# An antibody Fv against a cyclic-phosphate processing Receiver domain-containing protein

Target sequence: MSYDMFLDDERLPPTNRPGKPERDWVIVRSYQQAVDYIEENGFPRFISFDHDLGEAKETGYDFAKWLISQDIDKMWMPEDFDFYVHSQNPIGKLNIEKAFESYFNYLEMQSEKL

Starting Fv: VH: QVQLQESGPGLVKPSETLSLTCTVSGGSVLIYDHYLGWIRQPPGKGLEWIGSIYDFERAYYNPSLKSRVTISVDTSKNQFSLKMNSMTAADTAVYYCARLERVVIGGGKEKVSRFFQYWGQGTLVTVSS VL: QSALTQPPSVSGAPGQRVAISCTGSSALIGGGRGVHWYQQLPRTAPKLLIYGNSNRASGVPDRFSGSQSGTSASLVITGLQPEDEADYFCQSHYERTKRAVFGTGTKVTVL

Modelled complex:
Amino acid sequence: MSYDMFLDDERLPPTNRPGKPERDWVIVRSYQQAVDYIEENGFPRFISFDHDLGEAKETGYDFAKWLISQDIDKMWMPEDFDFYVHSQNPIGKLNIEKAFESYFNYLEMQSEKL
Amino acid sequence: QVQLQESGPGLVKPSETLSLTCTVSGGSVLIYDHYLGWIRQPPGKGLEWIGSIYDFERAYYNPSLKSRVTISVDTSKNQFSLKMNSMTAADTAVYYCARLERVVIGGGKEKVSRFFQYWGQGTLVTVSS
Amino acid sequence: QSALTQPPSVSGAPGQRVAISCTGSSALIGGGRGVHWYQQLPRTAPKLLIYGNSNRASGVPDRFSGSQSGTSASLVITGLQPEDEADYFCQSHYERTKRAVFGTGTKVTVL
Repeated sequence: MSYDMFLDDERLPPTNRPGKPERDWVIVRSYQQAVDYIEENGFPRFISFDHDLGEAKETGYDFAKWLISQDIDKMWMPEDFDFYVHSQNPIGKLNIEKAFESYFNYLEMQSEKL
Repeated sequence: QVQLQESGPGLVKPSETLSLTCTVSGGSVLIYDHYLGWIRQPPGKGLEWIGSIYDFERAYYNPSLKSRVTISVDTSKNQFSLKMNSMTAADTAVYYCARLERVVIGGGKEKVSRFFQYWGQGTLVTVSS
Repeated sequence: QSALTQPPSVSGAPGQRVAISCTGSSALIGGGRGVHWYQQLPRTAPKLLIYGNSNRASGVPDRFSGSQSGTSASLVITGLQPEDEADYFCQSHYERTKRAVFGTGTKVTVL
């Protein structure tokens, strides 16, 4: 069963946003909680990322890299997977966005070689 | 009835920045499941997708143009815009704004059709010294 | 170079049948993606004819039909009319990147 994930150490997902869907979020508060949930329940259809996850623990960018590394091996990510970065950290946001962009471009290039 | 209209200069000098605006009437730029996009067509040639913006927060671009293109939305004016840097003669084209519709086929949310239902009339942009 | 290939031109006499192919990889056609078709009359904006392989847009005559098999899609015009003389484009997308891809285009000439 598909689900949407909200990664943030403190905040709750926004509700009642004009022009946006209401989502039944699975809220995870840390890198490890996100990883554990996915290993048990499968890859989500959508993720909203924070970058800074409290103290000196893995970041949202570390989680994005983990997701990509898993998909390289498992081809697990839904084709319609999409994401948003709700972080106010501009470097973290850019890094997450570029990681997925680079990976999706790679997958697109590989699909055209076949 | 949803209508789109391009506006901006018809003539741009080489190396300068093109700036176009699309005004939407009869509908809102703030609609989930709808992208706002730019497509161009060199005279006598085919259609080339430039980019689209989804929910006005994330833009997606043609990889061949990505380094010099920005798409943005002005919700207060119900408009969206295209900026394209470093114009050359090869960029001479009719520029269209369009609204992309999203339709889920059958009951499954995993099968998504994305097509351009509403188009502006187009504006010719000539890049000439 | 577009990843969706169409014949450059096709022709037919009034009343005849013409078919336009659109071929690509399984990433674009036949992998759960719909192929869409547009008509572009001279000096006008493209107009949607078919979406999701076979669904006619509102106001499009029954003589236009679309289908998909394997990694190929087809637009068929039966009962060809003089006003059908136009350019026709197929379109699909890559879902992961949201990248829209238009076919190379086909000019239909009515003899």

The site on the target, a cyclic-phosphate processing Receiver domain-containing protein, spans regions of different chemistry. A basic loop carries Arg17, Lys20 and Arg23. An acidic loop and strand present Glu79, Asp80 and Asp82, and a helix places Phe104 and Leu107 beside Glu108 and Glu112. At the start, VH meets the basic loop and the strand, while VL covers the acidic loop and much of the helix.

Binder residues are marked VH or VL and numbered sequentially along each chain; unmarked residues belong to the target. All structures and effects on binding are computed judgments from a structure prediction model, not measurements.

## The acidic loop and strand

Trial 1 combines VH Tyr60Leu with VH Glu110Arg. The CDR-H2 tyrosine hydrogen bonds to Asp82, whereas the CDR-H3 glutamate has no consistent partner. The result is a large predicted loss, and the starting design remains the parent sequence. The variant cannot be placed reliably on the target. Leucine's inability to donate a side-chain hydrogen bond is one possible cause.

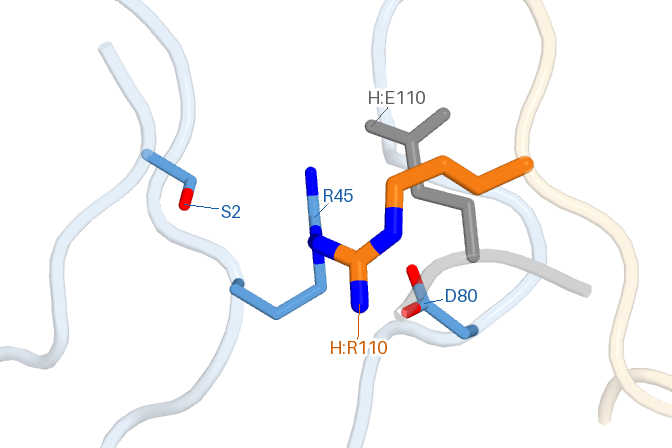
VH Glu110Arg, with the old side chain in gray, the new one in orange, and target Ser2, Arg45 and Asp80 in blue. The close-ups each come from a single predicted structure, whose polar contacts are dashed; the description keeps to bonds found in a majority of the models.

Trial 2 pairs VH Lys111Arg, at a CDR-H3 position without a regular contact, with VL Arg33Gly, at a CDR-L1 position salt-bridged to Glu79. The pair is predicted to strengthen binding and enters the parent sequence. The glycine makes no lasting contact, and VH Arg111 only grazes Glu79. Elsewhere, VH Asp55 gains a salt bridge to Arg17, VH Arg102 gains one to Asp80, and VH Phe56 meets Pro14. The benefit may therefore come from a shift in how the Fv sits.

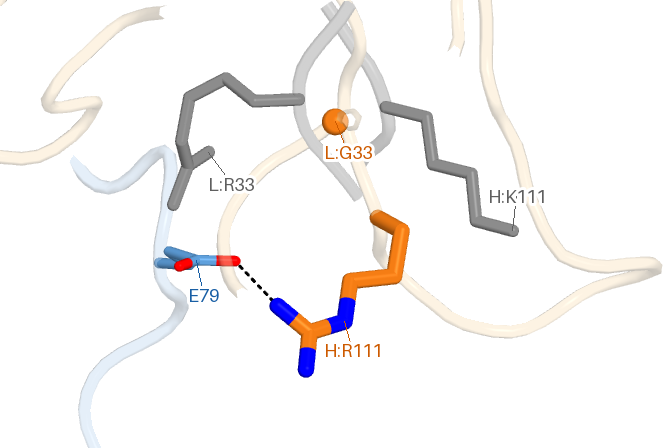
VL Arg33Gly and VH Lys111Arg, shown with target Glu79.

Trial 3 introduces VH Tyr60Arg and VL Tyr94Phe. The first tyrosine bonds to Asp82; the second, in CDR-L3, lies against Glu108 and hydrogen bonds to Glu112. The change is computed to be strongly unfavorable. Although the arginine forms a salt bridge with Asp82, the phenylalanine keeps only the packing, and the contacts gained elsewhere in trial 2 disappear. A new charge pair apparently cannot offset these losses.

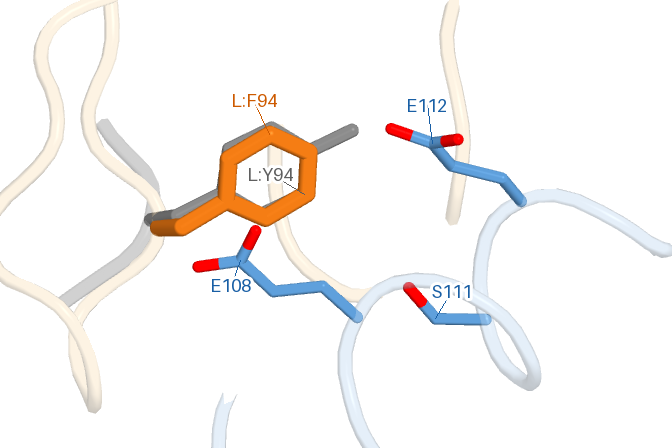
VL Tyr94Phe beside target Glu108, Ser111 and Glu112.

## The basic loop and the surfaces under CDR-L3

Trial 4 makes VH Phe56Thr, VH Arg111Leu and VL Lys98Leu. The phenylalanine nestles among Pro14, Arg17, Trp25, Phe46 and Tyr84, and the arginine brushes Glu79. The lysine bonds to the Phe81 backbone and rests on Asp82. By the model, this variant is far less likely to bind. No dependable arrangement of the complex emerges. Threonine is probably too small for the aromatic patch, and leucine cannot replace lysine's hydrogen bond.

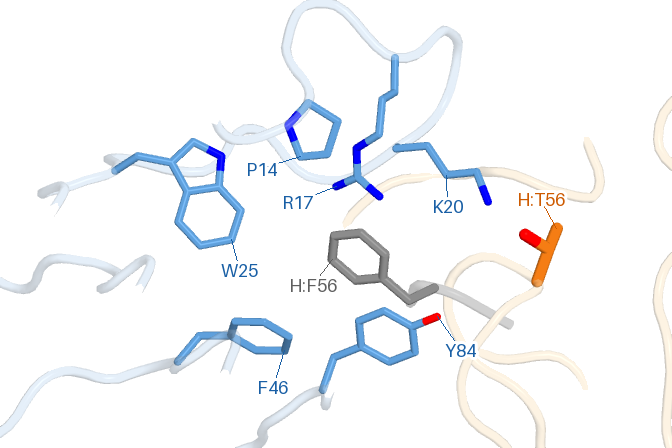
VH Phe56Thr, overlaid on the parent's pose, among target Pro14, Arg17, Trp25, Phe46 and Tyr84.

Trial 5 tests VH Asp55Gln with VL Arg96Phe. The aspartate pairs with Arg17 and Arg23, while the binder's arginine bonds to the backbone of Met77 and Pro78 and lies across Phe104 and Leu107. These substitutions are expected to reduce affinity. Glutamine retains only a hydrogen bond to Arg23, and phenylalanine keeps the hydrophobic contacts without the backbone bonds. Weaker polar recognition at either position could be responsible.

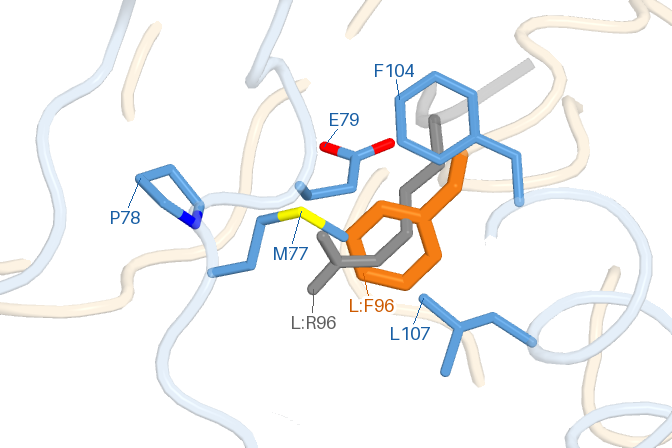
VL Arg96Phe with target Met77, Pro78, Glu79, Phe104 and Leu107.

In trial 6, VH Tyr32Ile replaces a CDR-H1 residue that skims Gly19, and VL Tyr94Asn replaces the ring against Glu108 and Glu112. A predicted loss follows. Isoleucine settles against Pro21 and Arg23, but asparagine scarcely reaches Glu108, and VL Ser25 and VL Thr97 lose their hydrogen bonds to the helix. The looser hold there may outweigh the new packing.

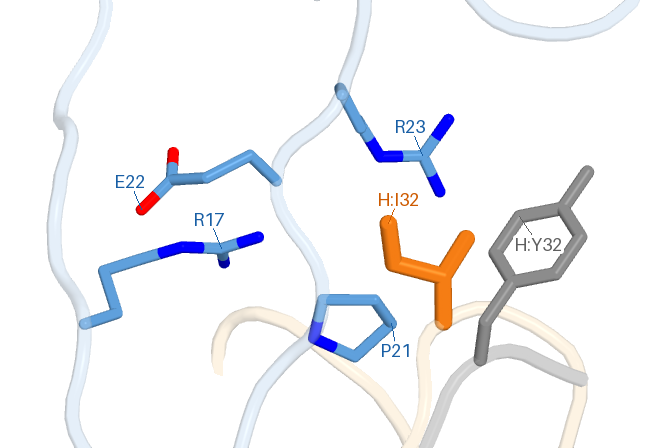
VH Tyr32Ile, with the parent overlaid on the new pose, near target Arg17, Pro21, Glu22 and Arg23.

Trial 7 changes neighbors in CDR-L3: VL Thr97Ser and VL Lys98Arg. The threonine touches Phe104 and bonds to Glu108; the lysine contacts Phe81 and Asp82. The pair is predicted to weaken binding greatly. Serine keeps the hydrogen bond but loses Phe104, while arginine adds a bond to the Asp80 backbone and a salt bridge to Asp82. VH contacts with Pro14 and Arg17 also lapse. The missing methyl group may matter, but the contacts do not explain so large an effect.

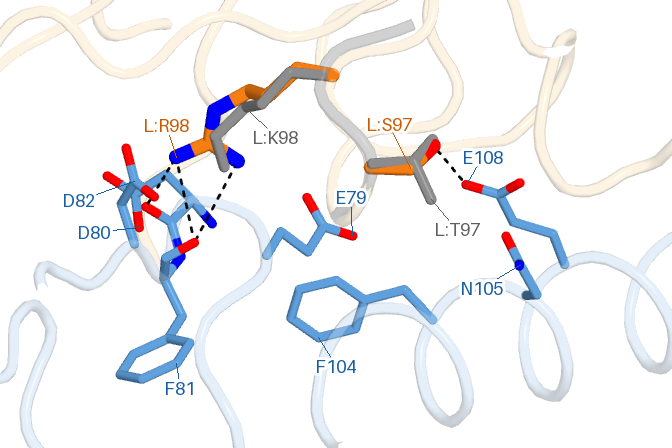
VL Lys98Arg and VL Thr97Ser with target Asp80, Phe81, Asp82, Phe104 and Glu108.

## The aromatic patch and its charged surroundings

Trial 8 brings together VH Tyr54Asn, VH Phe56Tyr and VL Tyr94Arg. The old residues respectively graze Asp82, occupy the patch around Trp25, and contact Glu108 and Glu112. The combination is expected to enhance affinity and becomes the parent sequence.

VH Asn54 now hydrogen bonds to Asp82. VH Tyr56 preserves the aromatic contacts and exchanges Pro14 for Arg23. VL Arg94 still lies along both glutamates but also forms salt bridges with them. In CDR-H1, VH Tyr32 gains a bond to Asp4, and VH Asp33 pairs with Arg45. Better charge matching at the helix is a plausible contributor, though no substitution is tested alone.

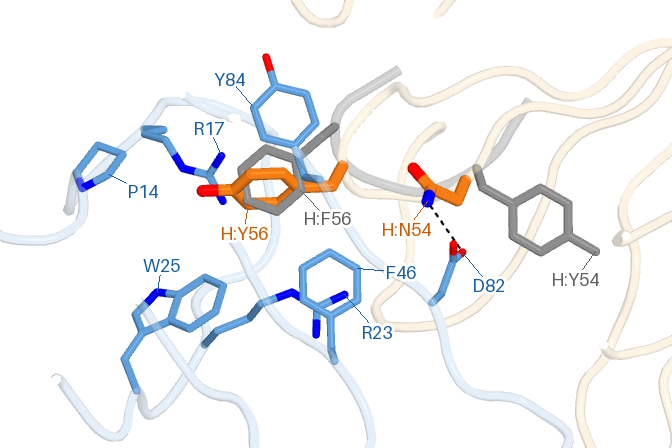
VH Phe56Tyr and VH Tyr54Asn with target Arg17, Arg23, Trp25, Phe46, Asp82 and Tyr84.

Trial 9 comprises VH Asp33Asn, VH Asp55Glu and VH Arg58Leu. The aspartates pair with Arg45 and Arg23, respectively, and the binder's arginine leans on Phe83. The predicted loss is large. Glutamate and leucine preserve their predecessors' contacts, but asparagine gives up the Arg45 salt bridge. That may contribute, although the previous parent also lacks this bridge, and the size of the loss remains unexplained.

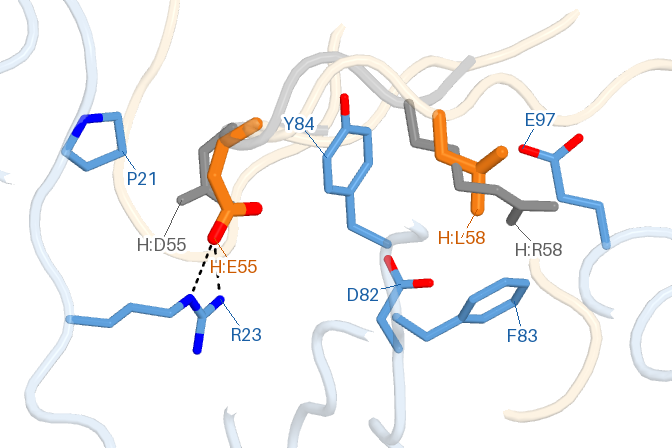
VH Arg58Leu and VH Asp55Glu with target Pro21, Arg23, Asp82 and Phe83.

Trial 10 applies VH Tyr32Lys, VH Arg114Gln and VL Arg99Tyr. VH Tyr32 contacts Asp4, Pro21 and Arg23, and VH Arg114 sits near the like-charged Arg45. VL Arg99 bonds to Asn105 and pairs with Glu108. Predicted binding is essentially unchanged, so the parent sequence stays. Lysine forms a salt bridge with Asp4 but lies close to Arg23, glutamine removes a likely repulsion, and the new tyrosine only brushes Asn105. Gains and losses may cancel.

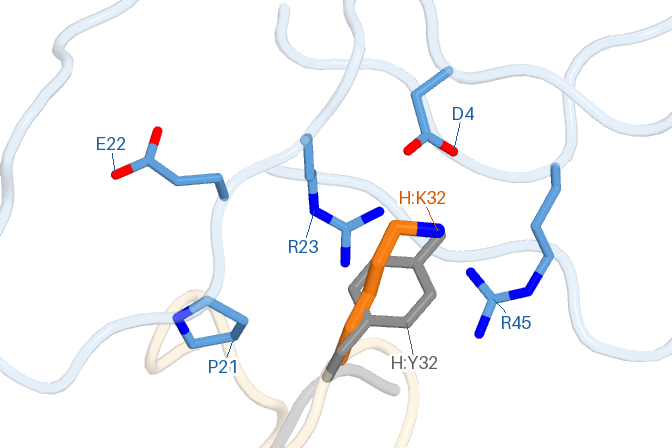
VH Tyr32Lys near target Asp4, Pro21, Arg23 and Arg45.

## The helix at Glu108 and Glu112

Trial 11 joins VL Gly33Tyr to VL Arg94Asp. The glycine has no regular partner, while the arginine bridges Glu108 and Glu112. Affinity is expected to fall sharply. Tyrosine reaches Glu79, but aspartate puts negative charge beside Glu108, and the helix loses its hydrogen bonds from VL Ser25 and VL Thr97. Repulsion is a likely explanation.

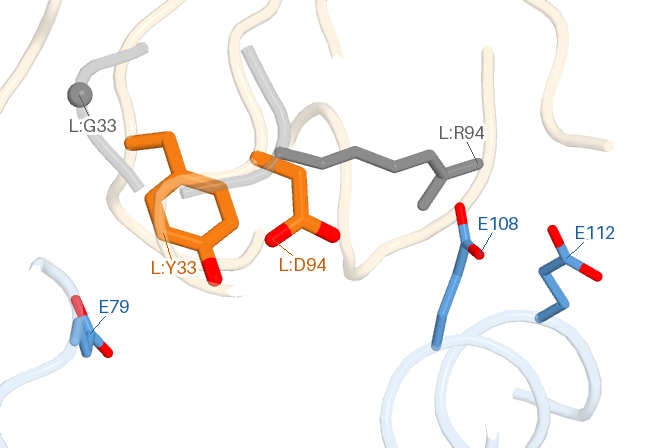
VL Arg94Asp and VL Gly33Tyr with target Glu79, Glu108 and Glu112.

Trial 12 makes VL Leu28Ala, VL Arg94Lys and VL Thr97Ser. The leucine skims Glu112, the arginine pairs with both glutamates, and the threonine contacts Phe104 and Glu108. The set is computed to be unfavorable. Alanine loses contact, lysine forms a salt bridge only with Glu112, and serine keeps its hydrogen bond without the packing. Preserving charge and polarity may be insufficient without arginine's broad guanidinium group or threonine's branch.

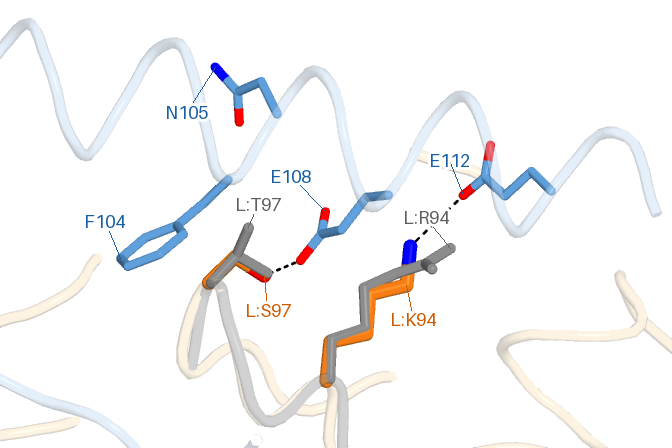
VL Arg94Lys and VL Thr97Ser against target Phe104, Asn105, Glu108 and Glu112.

Trial 13 combines VH Leu30Gly, VL Arg94Asp and VL Lys98Arg. The leucine lightly contacts Gly19 through Pro21, the arginine holds the helix glutamates, and the lysine bonds to the backbone of Asp80 and Phe81. The model rates this variant much less likely to bind. Its position on the target is uncertain, so new contacts cannot be assigned. Charge reversal beside the helix is again a suspect.

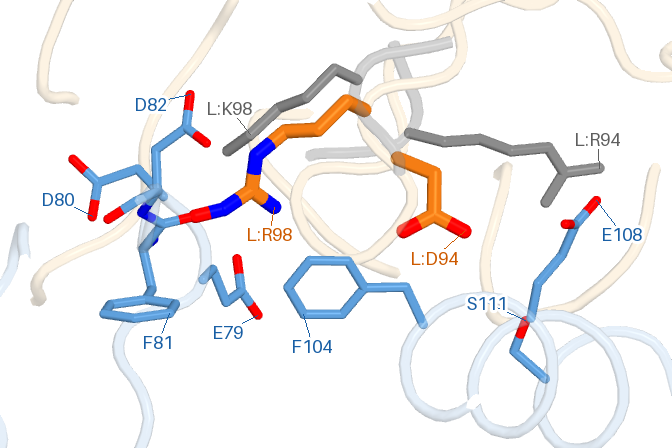
VL Lys98Arg and VL Arg94Asp with target Asp80, Phe81, Asp82 and Glu108.

Trial 14 tests VH Arg111Gln, VL Arg94His and VL Thr97Ser. The VH arginine now has no consistent contact, while the VL residues together engage Phe104, Glu108 and Glu112. Binding is predicted to weaken. Glutamine finds no partner either, histidine rests on Glu108 without salt bridges, and serine hardly reaches it. Histidine, shorter than arginine and mostly neutral, probably suits this surface less well, although the serine may share responsibility.

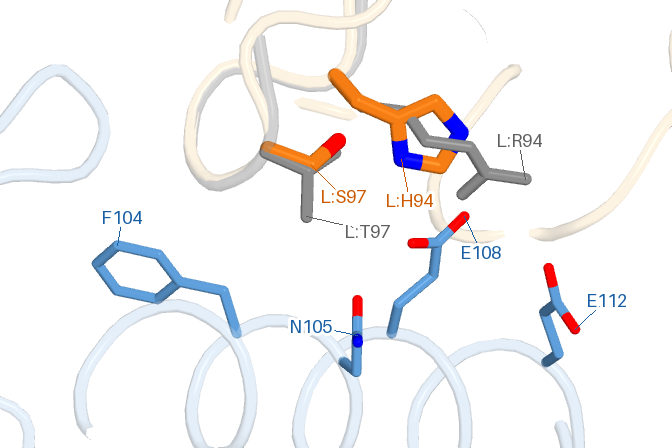
VL Arg94His and VL Thr97Ser beside target Phe104, Asn105, Glu108 and Glu112.

## The hydrogen bonds around Asp82

Trial 15 pairs VH Tyr35Glu with VL Arg99Gly. The tyrosine bonds to Asp82, and the arginine engages Asn105 and Glu108. The outcome is a predicted loss. Glutamate brings like charge close to Asp82, while glycine gives up the helix contacts. Either change could account for the result.

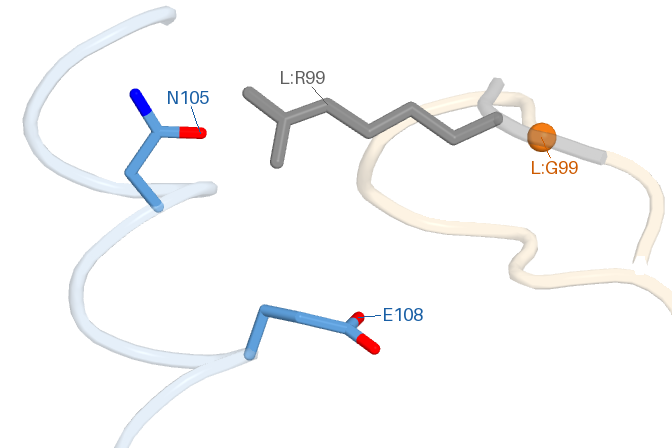
VL Arg99Gly with target Asn105 and Glu108.

Trial 16 introduces VH Arg58Lys and VH Tyr60Leu, replacing the arginine against Phe83 and a tyrosine bonded to Asp82. The pair is expected to reduce affinity. Lysine forms a salt bridge with Asp82 and bonds to the Phe83 backbone, but leucine makes no lasting contact, and VH Lys66 loses its bridge to Glu101. As in trial 3, a new charge pair at Asp82 seems not to compensate for the accompanying losses.

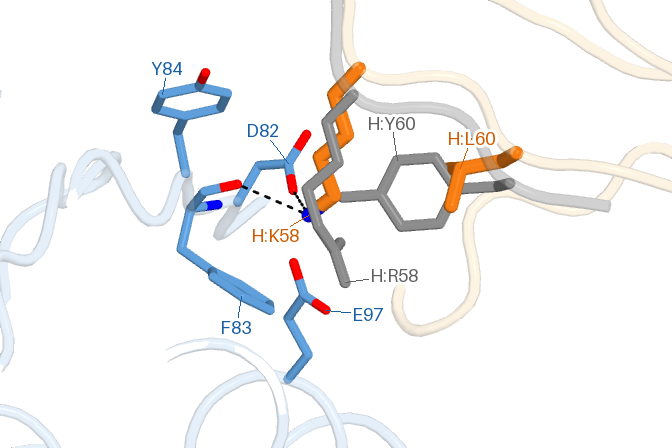
VH Arg58Lys and VH Tyr60Leu with target Asp82, Phe83, Tyr84 and Glu97.

## The whole interface

The best design is that of trial 8, carrying VH Tyr54Asn, VH Phe56Tyr, VH Lys111Arg, VL Arg33Gly and VL Tyr94Arg. It shows a large predicted gain over the start, with moderate confidence in the modelled interface.

Final Fv: VH: QVQLQESGPGLVKPSETLSLTCTVSGGSVLIYDHYLGWIRQPPGKGLEWIGSINDYERAYYNPSLKSRVTISVDTSKNQFSLKMNSMTAADTAVYYCARLERVVIGGGKERVSRFFQYWGQGTLVTVSS VL: QSALTQPPSVSGAPGQRVAISCTGSSALIGGGGGVHWYQQLPRTAPKLLIYGNSNRASGVPDRFSGSQSGTSASLVITGLQPEDEADYFCQSHRERTKRAVFGTGTKVTVL

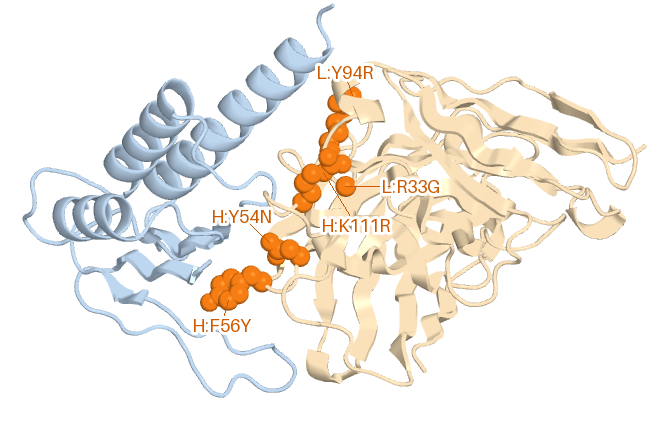
The final complex, with the target in pale blue, the binder in pale orange, and side chains that differ from the start as orange spheres.

Because every trial changes several residues, preferences at single positions are inferences. Along the helix, the predictions favor long, positive side chains at VL Arg94 and, less clearly, VL Arg99, with VL Thr97 supplying both a hydroxyl and packing against Phe104. At the acidic loop, they favor donors to the target backbone, VL Arg96 and VL Lys98. Asp82 appears best served by the neutral donors VH Tyr35, VH Asn54 and VH Tyr60. The patch of Trp25, Phe46 and Tyr84 suits an aromatic ring at VH position 56, while VH Asp33 and VH Asp55 complement Arg45 and Arg23.

The predictions argue against acidic side chains facing Asp82 or Glu108, and against trading these hydrogen bond donors for nonpolar groups. Even conservative substitutions in CDR-L3 call for caution: every combination containing VL Thr97Ser or VL Lys98Arg is computed to be unfavorable.